Engineer: A lone cysteine sits in a loop at the edge of this site, on a bacterial sulfurtransferase of the TusA family. The binder is a nanobody, with residues numbered sequentially along each chain.

The target sequence is: MSFLDITGDVCPMTLVRVRMALEQVGPGQELEILMAPGEPVASIPRTLRDEGHEVVSVERDGGAFRVRVRKKA

The starting nanobody is: QVQLQESGGGLVQAGGSLRLSCAVSGSTFIPDDMGWYRQAPGKQREFVASIEKGGTTIYRDSVKGRFTISRDNAKNTVYLQMNSLKPEDTAVYYCNALVIYGYDVVDVGLYWGQGTQVTVSS

Structure prediction before any mutation:
């Protein structure tokens, strides 16, 4: 499982980095993303789901959110 | 209607302190997370700090040790104590509130205040 930490990034770089990381992930494989509360978690999981990926889980981790996404086939 | 109202911004010399407050009105919910973002002229809005309903905090690395976030759930208010201020902390500081509406965590409401100016002179 690939991992990406975007807690230090700003919009739009947050989504850009997520998309770049997903390019390195094979279809049906998972990416784990650590993101700040607020703007990233309010938009990124929804955006990825709208693009056809599966949001497997969203869990809290030390004040951040840990999001697992399965890349679409 | 949910409204967020910031206060406490101003002009301060480097090394000084300010305390920001943000009160949430128009909601019967206590927000799941409250926090602060900031935006300097010509830059994009960036995360500063956030605090969960239960008190767990997260900070941007560049403010750790200098800024402290706290909340008073009874008053539905979040505070940001900013110490050892630097010119690079100059920005409009925006309060935000995150509300998770249901079973699916991707179903969230995100609310913003109007912003309060913090200016740190050298």
């Amino acid at each position: 499982m690939s991992f990406l930490d975007i807690t230090g990034d700003v919009c739009p770089m947050t989504l850009v980095r997520v998309r770049m990381a997903l390019e390195q992930v094979g279809p049906g494989q998972e990416l784990e993303i650590l993101m700040a509360p607020g703007e990233p978690v309010a938009s990124i999981p929804r955006t990825l789901r709208d693009e056809g990926h599966e949001v497997v889980s969203v869990e809290r981790d030390g004040g951040a959110f840990r999001v697992r996404v399965r890349k679409k086939a | 209607q949910v409204q967020l109202q910031e206060s406490g911004g101003g002009l301060v010399q480097a090394g000084g302190s300010l305390r920001l407050s943000c009160a949430v009105s128009g909601s019967t919910f206590i927000p799941d997370d409250m926090g602060w973002y900031r935006q300097a002229p010509g830059k994009q809005r960036e995360f500063v700090a956030s605090i969960e309903k239960g008190g767990t905090t997260i900070y941007r690395d560049s403010v750790k040790g200098r800024f402290t976030i706290s909340r008073d759930n009874a008053k539905n208010t979040v505070y940001l104590q900013m110490n050892s201020l630097k010119p690079e902390d100059t920005a409009v500081y925006y309060c935000n509130a995150l509300v998770i509406y249901g079973y699916d965590v991707v179903d969230v409401g995100l609310y913003w205040g109007q912003g309060t100016q913090v200016t740190v002179s050298s």

How do they meet?

Analyst: Every structure and outcome here is computed, so any statement about binding is a prediction from a modelled interface, with no measurement behind it. The nanobody's CDR3 lies along the target helix bearing Arg46 and Arg49. CDR1 and CDR2 face the target's Arg60, while framework residues cover its Pro37 and Glu39 and reach Val10, next to that cysteine, Cys11.

Engineer: What happens with D104T, in CDR3?

Analyst: It underperforms the starting design in silico. Asp104 forms a salt bridge with the target's Arg49. Neutral threonine cannot replace that charge pairing, which may be why the variant has no reliable placement on the target.

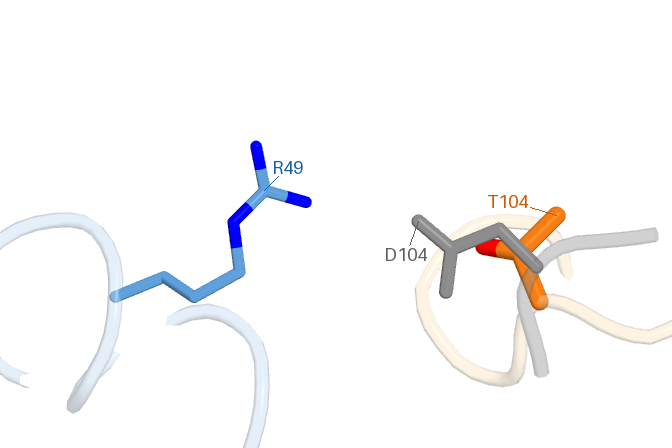
D104T beside the target's Arg49, with the old side chain in gray, the new one in orange and the target in blue. Each close-up shows one of several predicted models, with close polar atoms joined by dashes; some don't hold up in repeat predictions, and the text doesn't count them.

Engineer: And D104E, at the same position?

Analyst: Predicted affinity falls, and the binding arrangement is again uncertain. Glutamate keeps the charge but adds a methylene, so the pairing with the target's Arg49 seems to depend on reach as well.

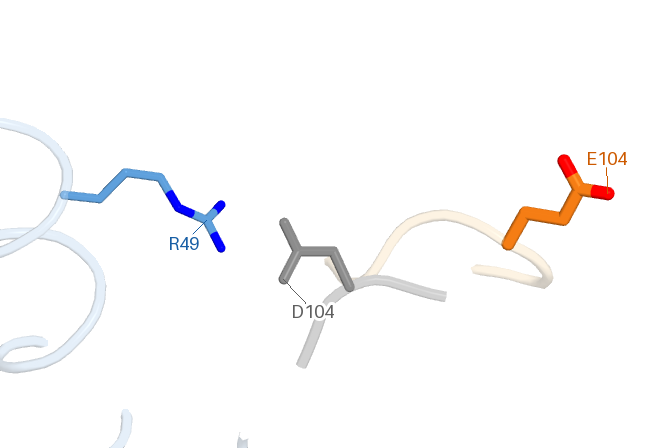
D104E laid onto the earlier design's pose, with the target's Arg49.

Engineer: How does E52S fare in CDR2?

Analyst: It scores below the incumbent, still the starting design. Glu52 lies against the target's Arg60 and forms a salt bridge with it. Serine is short and uncharged, probably forfeiting both interactions, and no dependable pose emerges.

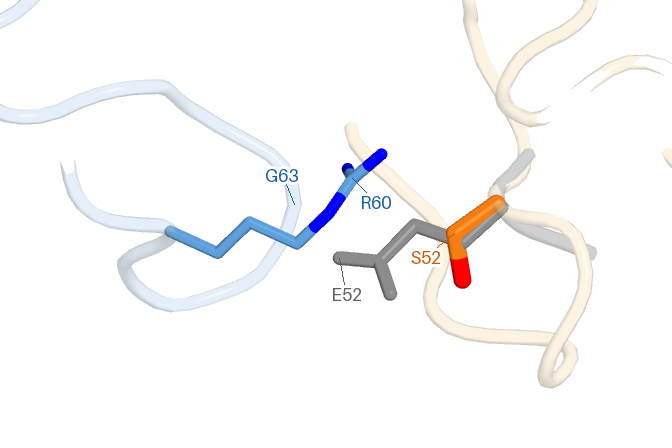
E52S laid onto the earlier design's pose, with the target's Arg60 and Gly63.

Engineer: What about I58V, also in CDR2?

Analyst: It scores about level, and the incumbent stays. Ile58 rests against the target's Pro37, Gly63 and Ala64. With the smaller valine, the nanobody sits differently and this position makes no consistent contact, so the tie says little about how valine fits the original site.

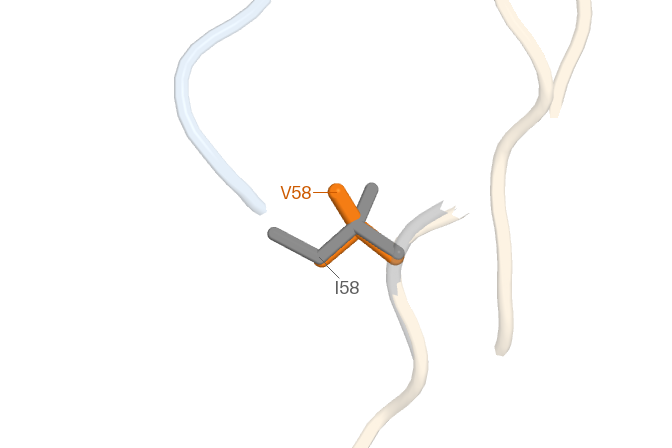
I58V with the old binder laid onto the new pose and no target residue near enough to draw.

Engineer: The next round has T57N, one position earlier.

Analyst: That outperforms the starting design in silico and becomes the incumbent. Threonine and asparagine both only graze the target's Gly62 and Gly63, and the binder's Asp33 loses its contact with the target's Pro37. The contacts don't explain the gain.

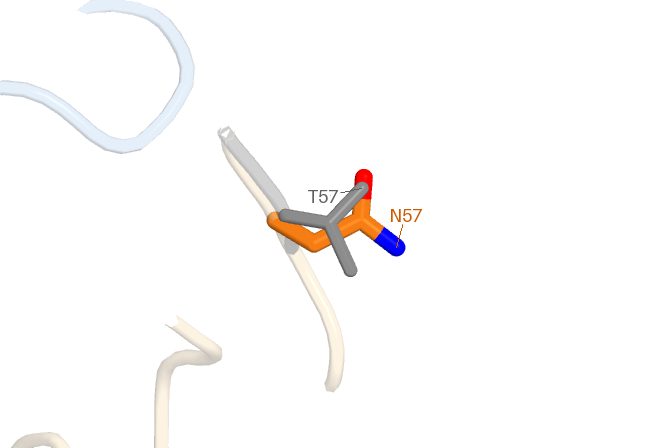
T57N, with no target residue near enough to draw.

Engineer: What does V106A do in CDR3?

Analyst: It is predicted to weaken binding. Val106 nestles against the target's Pro45, Arg49 and Val55, and makes a backbone hydrogen bond to Arg46. Alanine keeps that bond and touches Arg46, but gives up the other packing. The binder's Val105 picks up Pro45, while its Tyr37 and Trp112 lose hold of the target's Glu39. A methyl group is probably too little to fill this spot.

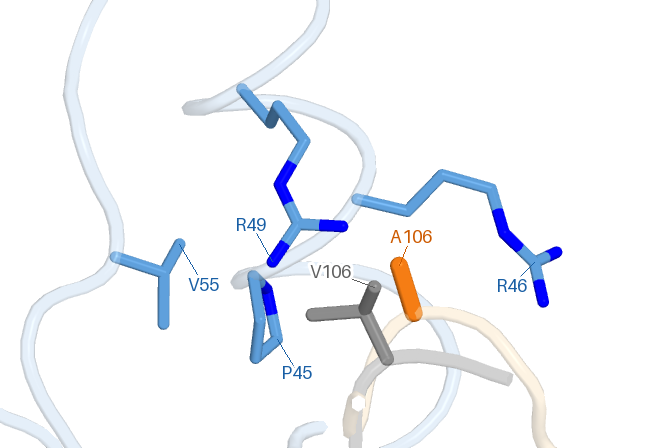
V106A among the target's Pro45, Arg46, Arg49 and Val55.

Engineer: And V106Y?

Analyst: This also scores below the incumbent. Tyrosine keeps valine's contacts, and the binder's Asp33 regains the target's Pro37. However, the Asp104 salt bridge to the target's Arg49 disappears, as does the contact between the binder's Trp112 and the target's Glu39. The large ring may disturb the neighboring charge pair.

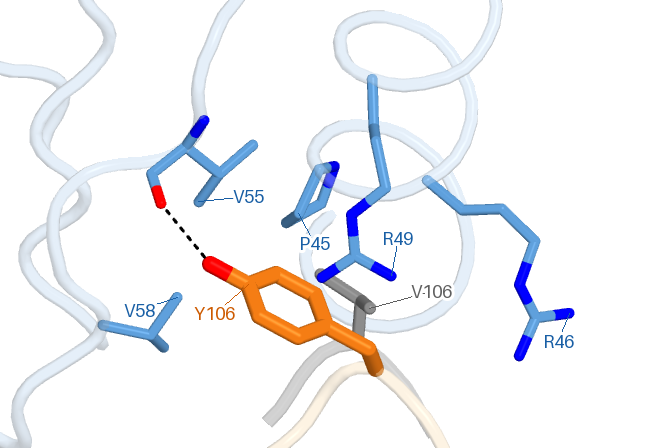
V106Y with the target's Pro45, Arg46, Arg49, Val55 and Val58.

Engineer: Further along CDR3, how does V108A compare?

Analyst: Predicted affinity drops. Val108 leans on Ala42 in the target's helix, and alanine loses that contact. It gains a backbone hydrogen bond to the target's Arg46, and the binder's Val105 reaches the target's Val41, but these apparently don't make up for the missing nonpolar bulk.

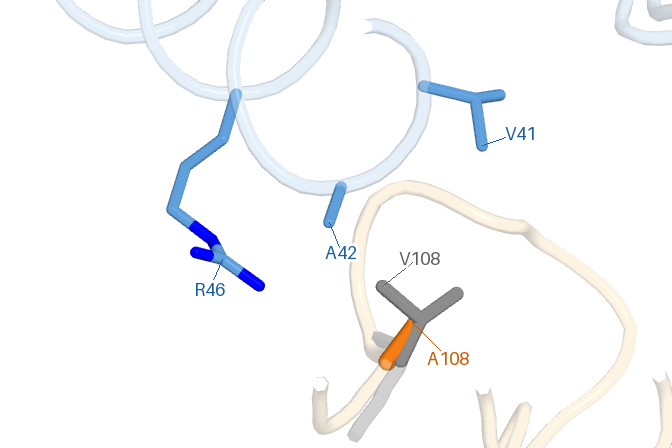
V108A near the target's Val41, Ala42 and Arg46.

Engineer: Back in CDR2, what comes of I58L?

Analyst: Predicted binding is essentially unchanged, so the incumbent remains. Leucine, which branches further from the backbone, keeps the target's Gly63 and Ala64 but misses Pro37. The binder's Phe47 also leaves that proline while its Asp33 returns to it, and its Trp112 loses the target's Glu39. The reshuffle appears to cost little overall.

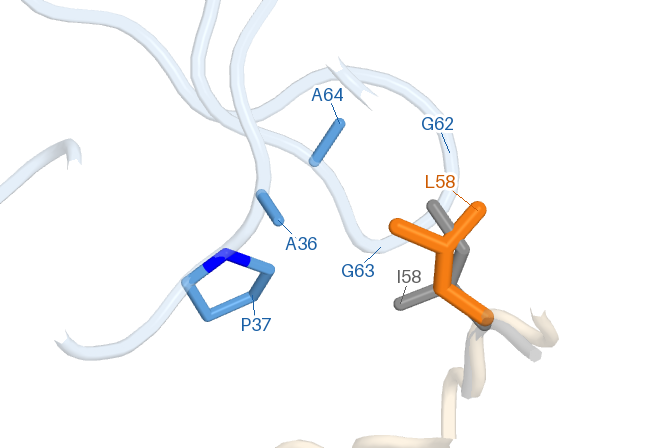
I58L with the target's Ala36, Pro37, Gly62, Gly63 and Ala64.

Engineer: What is the outcome for D104N in CDR3?

Analyst: It underperforms the incumbent in silico. Asparagine is nearly aspartate's shape without the charge, and the salt bridge to the target's Arg49 fades to a glancing contact. Together with threonine and glutamate, this suggests that the position needs both a negative charge and a short side chain.

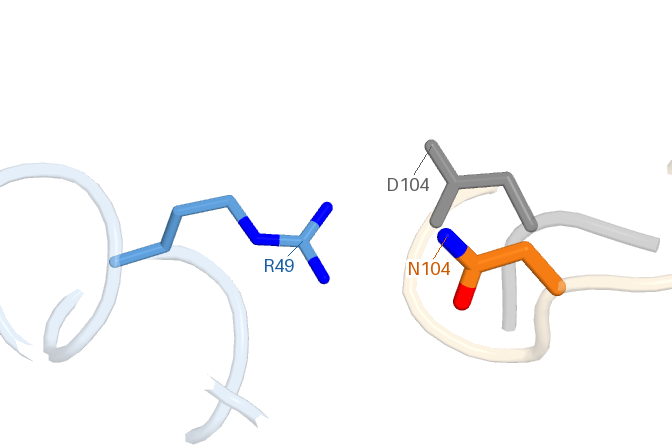
D104N beside the target's Arg49.

Engineer: And its neighbor, with V105P?

Analyst: That substitution is predicted to strengthen binding, and it joins T57N in the incumbent. Valine touches the target's Val58, while proline touches both Val55 and Val58 on that strand. The binder's Val106 also gains packing against the target's Arg46. Proline restricts the backbone, so it may hold the loop in a shape that suits this nonpolar surface.

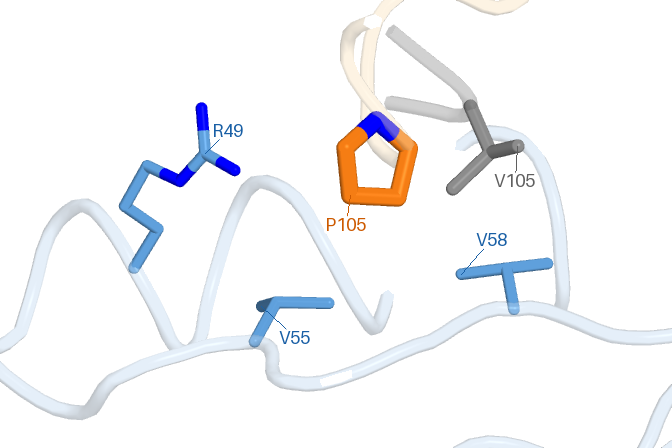
V105P with the target's Arg49, Val55 and Val58.

Engineer: How does I58L behave with that proline in place?

Analyst: It ties with the incumbent in silico and isn't kept. Leucine again retains the target's Gly63 and Ala64 and loses Pro37, this time with no changes elsewhere. Touching Pro37 from this position seems dispensable.

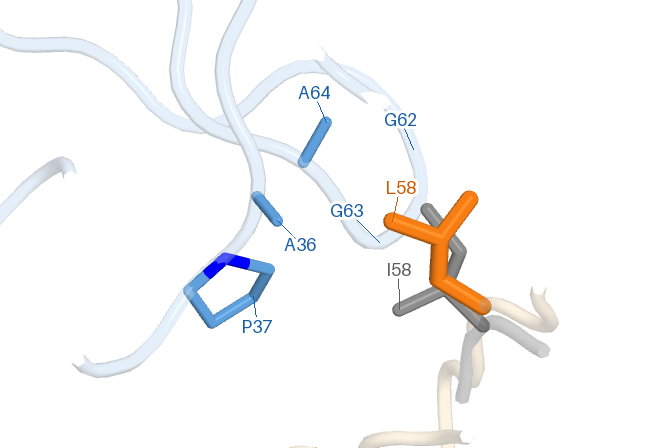
I58L on the proline-containing design, with the target's Ala36, Pro37, Gly62, Gly63 and Ala64.

Engineer: What about I58M?

Analyst: Predicted affinity holds about steady, leaving Ile58 in place. Flexible methionine keeps the target's Gly63 and Ala64 and trades Pro37 for Thr7. This shallow loop surface appears to accept several nonpolar shapes.

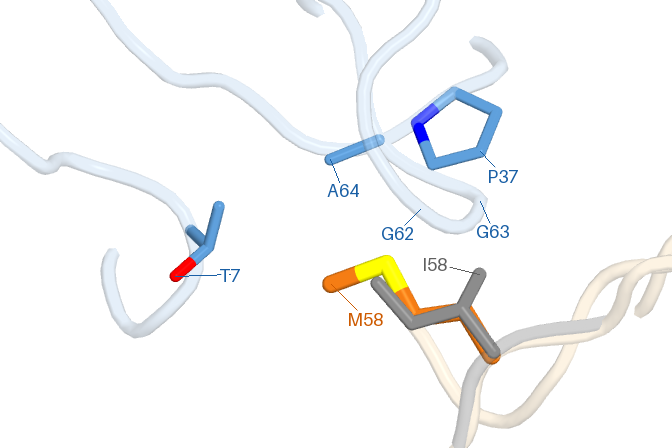
I58M with the target's Thr7, Pro37, Gly62, Gly63 and Ala64.

Engineer: What happens with L98V, near the start of CDR3?

Analyst: It scores far below the incumbent. Leu98 spans the target's Val41 and Phe65, whereas the shorter valine reaches only Phe65, and the nanobody shifts. Its Tyr37 loses the backbone hydrogen bonds to the target's Pro37 and Glu39, along with its packing against Glu39. Instead it rests on Pro37 and bonds to the Gly63 backbone, while the binder's Asp33 presses against the target's Arg60. Leucine's reach probably helps seat the framework.

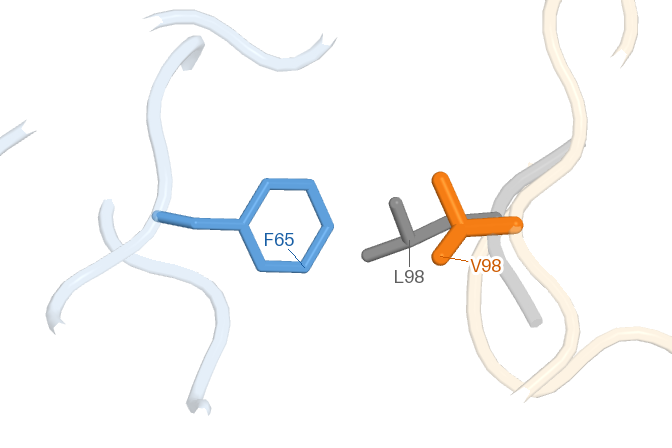
L98V with the old binder laid onto the new pose, beside the target's Phe65.

Engineer: And D33M, in CDR1?

Analyst: Predicted affinity falls sharply, and the complex cannot be placed with confidence. Asp33 forms a salt bridge with the target's Arg60, which uncharged methionine cannot do. Taken with E52S, this suggests that the arginine needs both of its acidic partners.

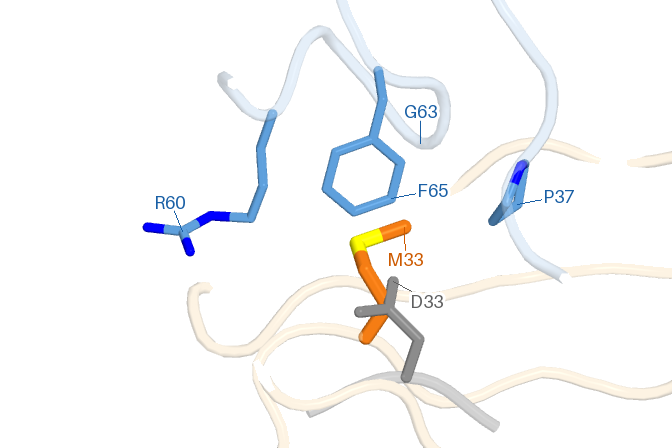
D33M with the target's Pro37, Arg60, Gly63 and Phe65.

Engineer: How does V108W do in CDR3?

Analyst: It underperforms in silico by a wide margin. In the incumbent, Val108 touches the target's Ala42 and makes a backbone hydrogen bond to Arg46. Tryptophan gives up both and reaches the target's Val41, Val58 and Phe65. Meanwhile the binder's Leu98, Pro105 and Val106 lose the target's Val41, Val55 and Pro45, respectively. The bulky ring seems to displace its neighbors, and new contacts from the binder's Asp33 to the target's Pro37, and from its Gln44 to Cys11 and Pro12, don't compensate.

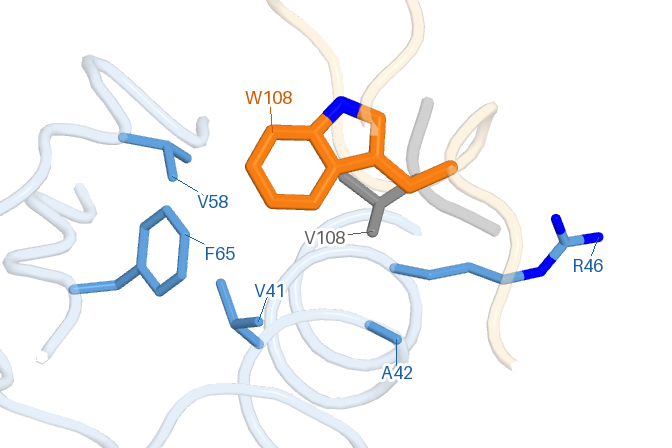
V108W with the target's Val41, Ala42, Arg46, Val58 and Phe65.

Engineer: And V108I?

Analyst: Predicted affinity rises, making this the incumbent. Isoleucine keeps the target's Ala42 and adds Val41, although the backbone bond to Arg46 goes. The binder's Asp107 now forms a salt bridge with that arginine, and its Leu98 gains the target's Gly38. One extra carbon plausibly fills space that alanine leaves open and tryptophan overcrowds.

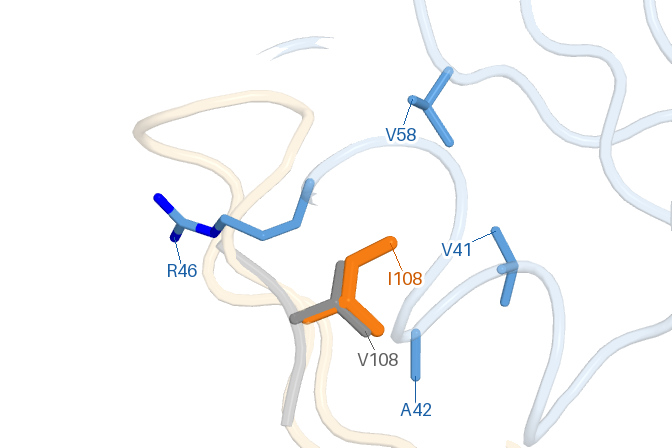
V108I with the target's Val41, Ala42, Arg46 and Val58.

Engineer: Which design comes out best overall?

Analyst: The one carrying T57N, V105P and V108I. It scores far above the starting nanobody, though its predicted interface is only moderately confident.

Its sequence is: QVQLQESGGGLVQAGGSLRLSCAVSGSTFIPDDMGWYRQAPGKQREFVASIEKGGTNIYRDSVKGRFTISRDNAKNTVYLQMNSLKPEDTAVYYCNALVIYGYDPVDIGLYWGQGTQVTVSS

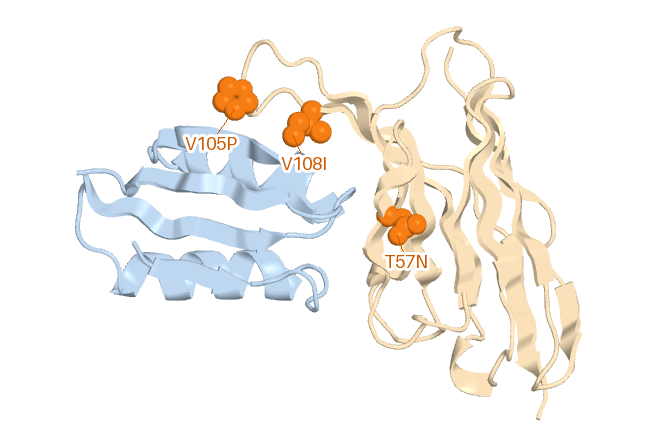
The whole final complex, with the target in pale blue, the binder in pale orange and the side chains that differ from the start as orange spheres.

Engineer: So what does this target want from a binder?

Analyst: The predictions favor acidic partners for its arginines: Asp33 and Glu52 for Arg60, and specifically aspartate at 104 for Arg49. The binder's Asp107 pairs with Arg46 too, though no substitution tests it.

Between those charges, they favor medium-sized nonpolar side chains in CDR3. That means Leu98 across the target's Val41 and Phe65, Pro105 against its Val58, Val106 by its Pro45 and Val55, and Ile108 over its Val41 and Ala42. The framework's Tyr37, Arg45, Phe47 and Trp112, also untested, cover the target's stretch from Ala36 to Glu39. Binder position 58 tolerates several nonpolar residues, and asparagine is favored at 57 for unclear reasons.

The predictions argue against removing the charges at 33, 52 or 104, lengthening Asp104, shrinking the side chains at 98, 106 or 108, and putting large aromatic rings at 106 or 108.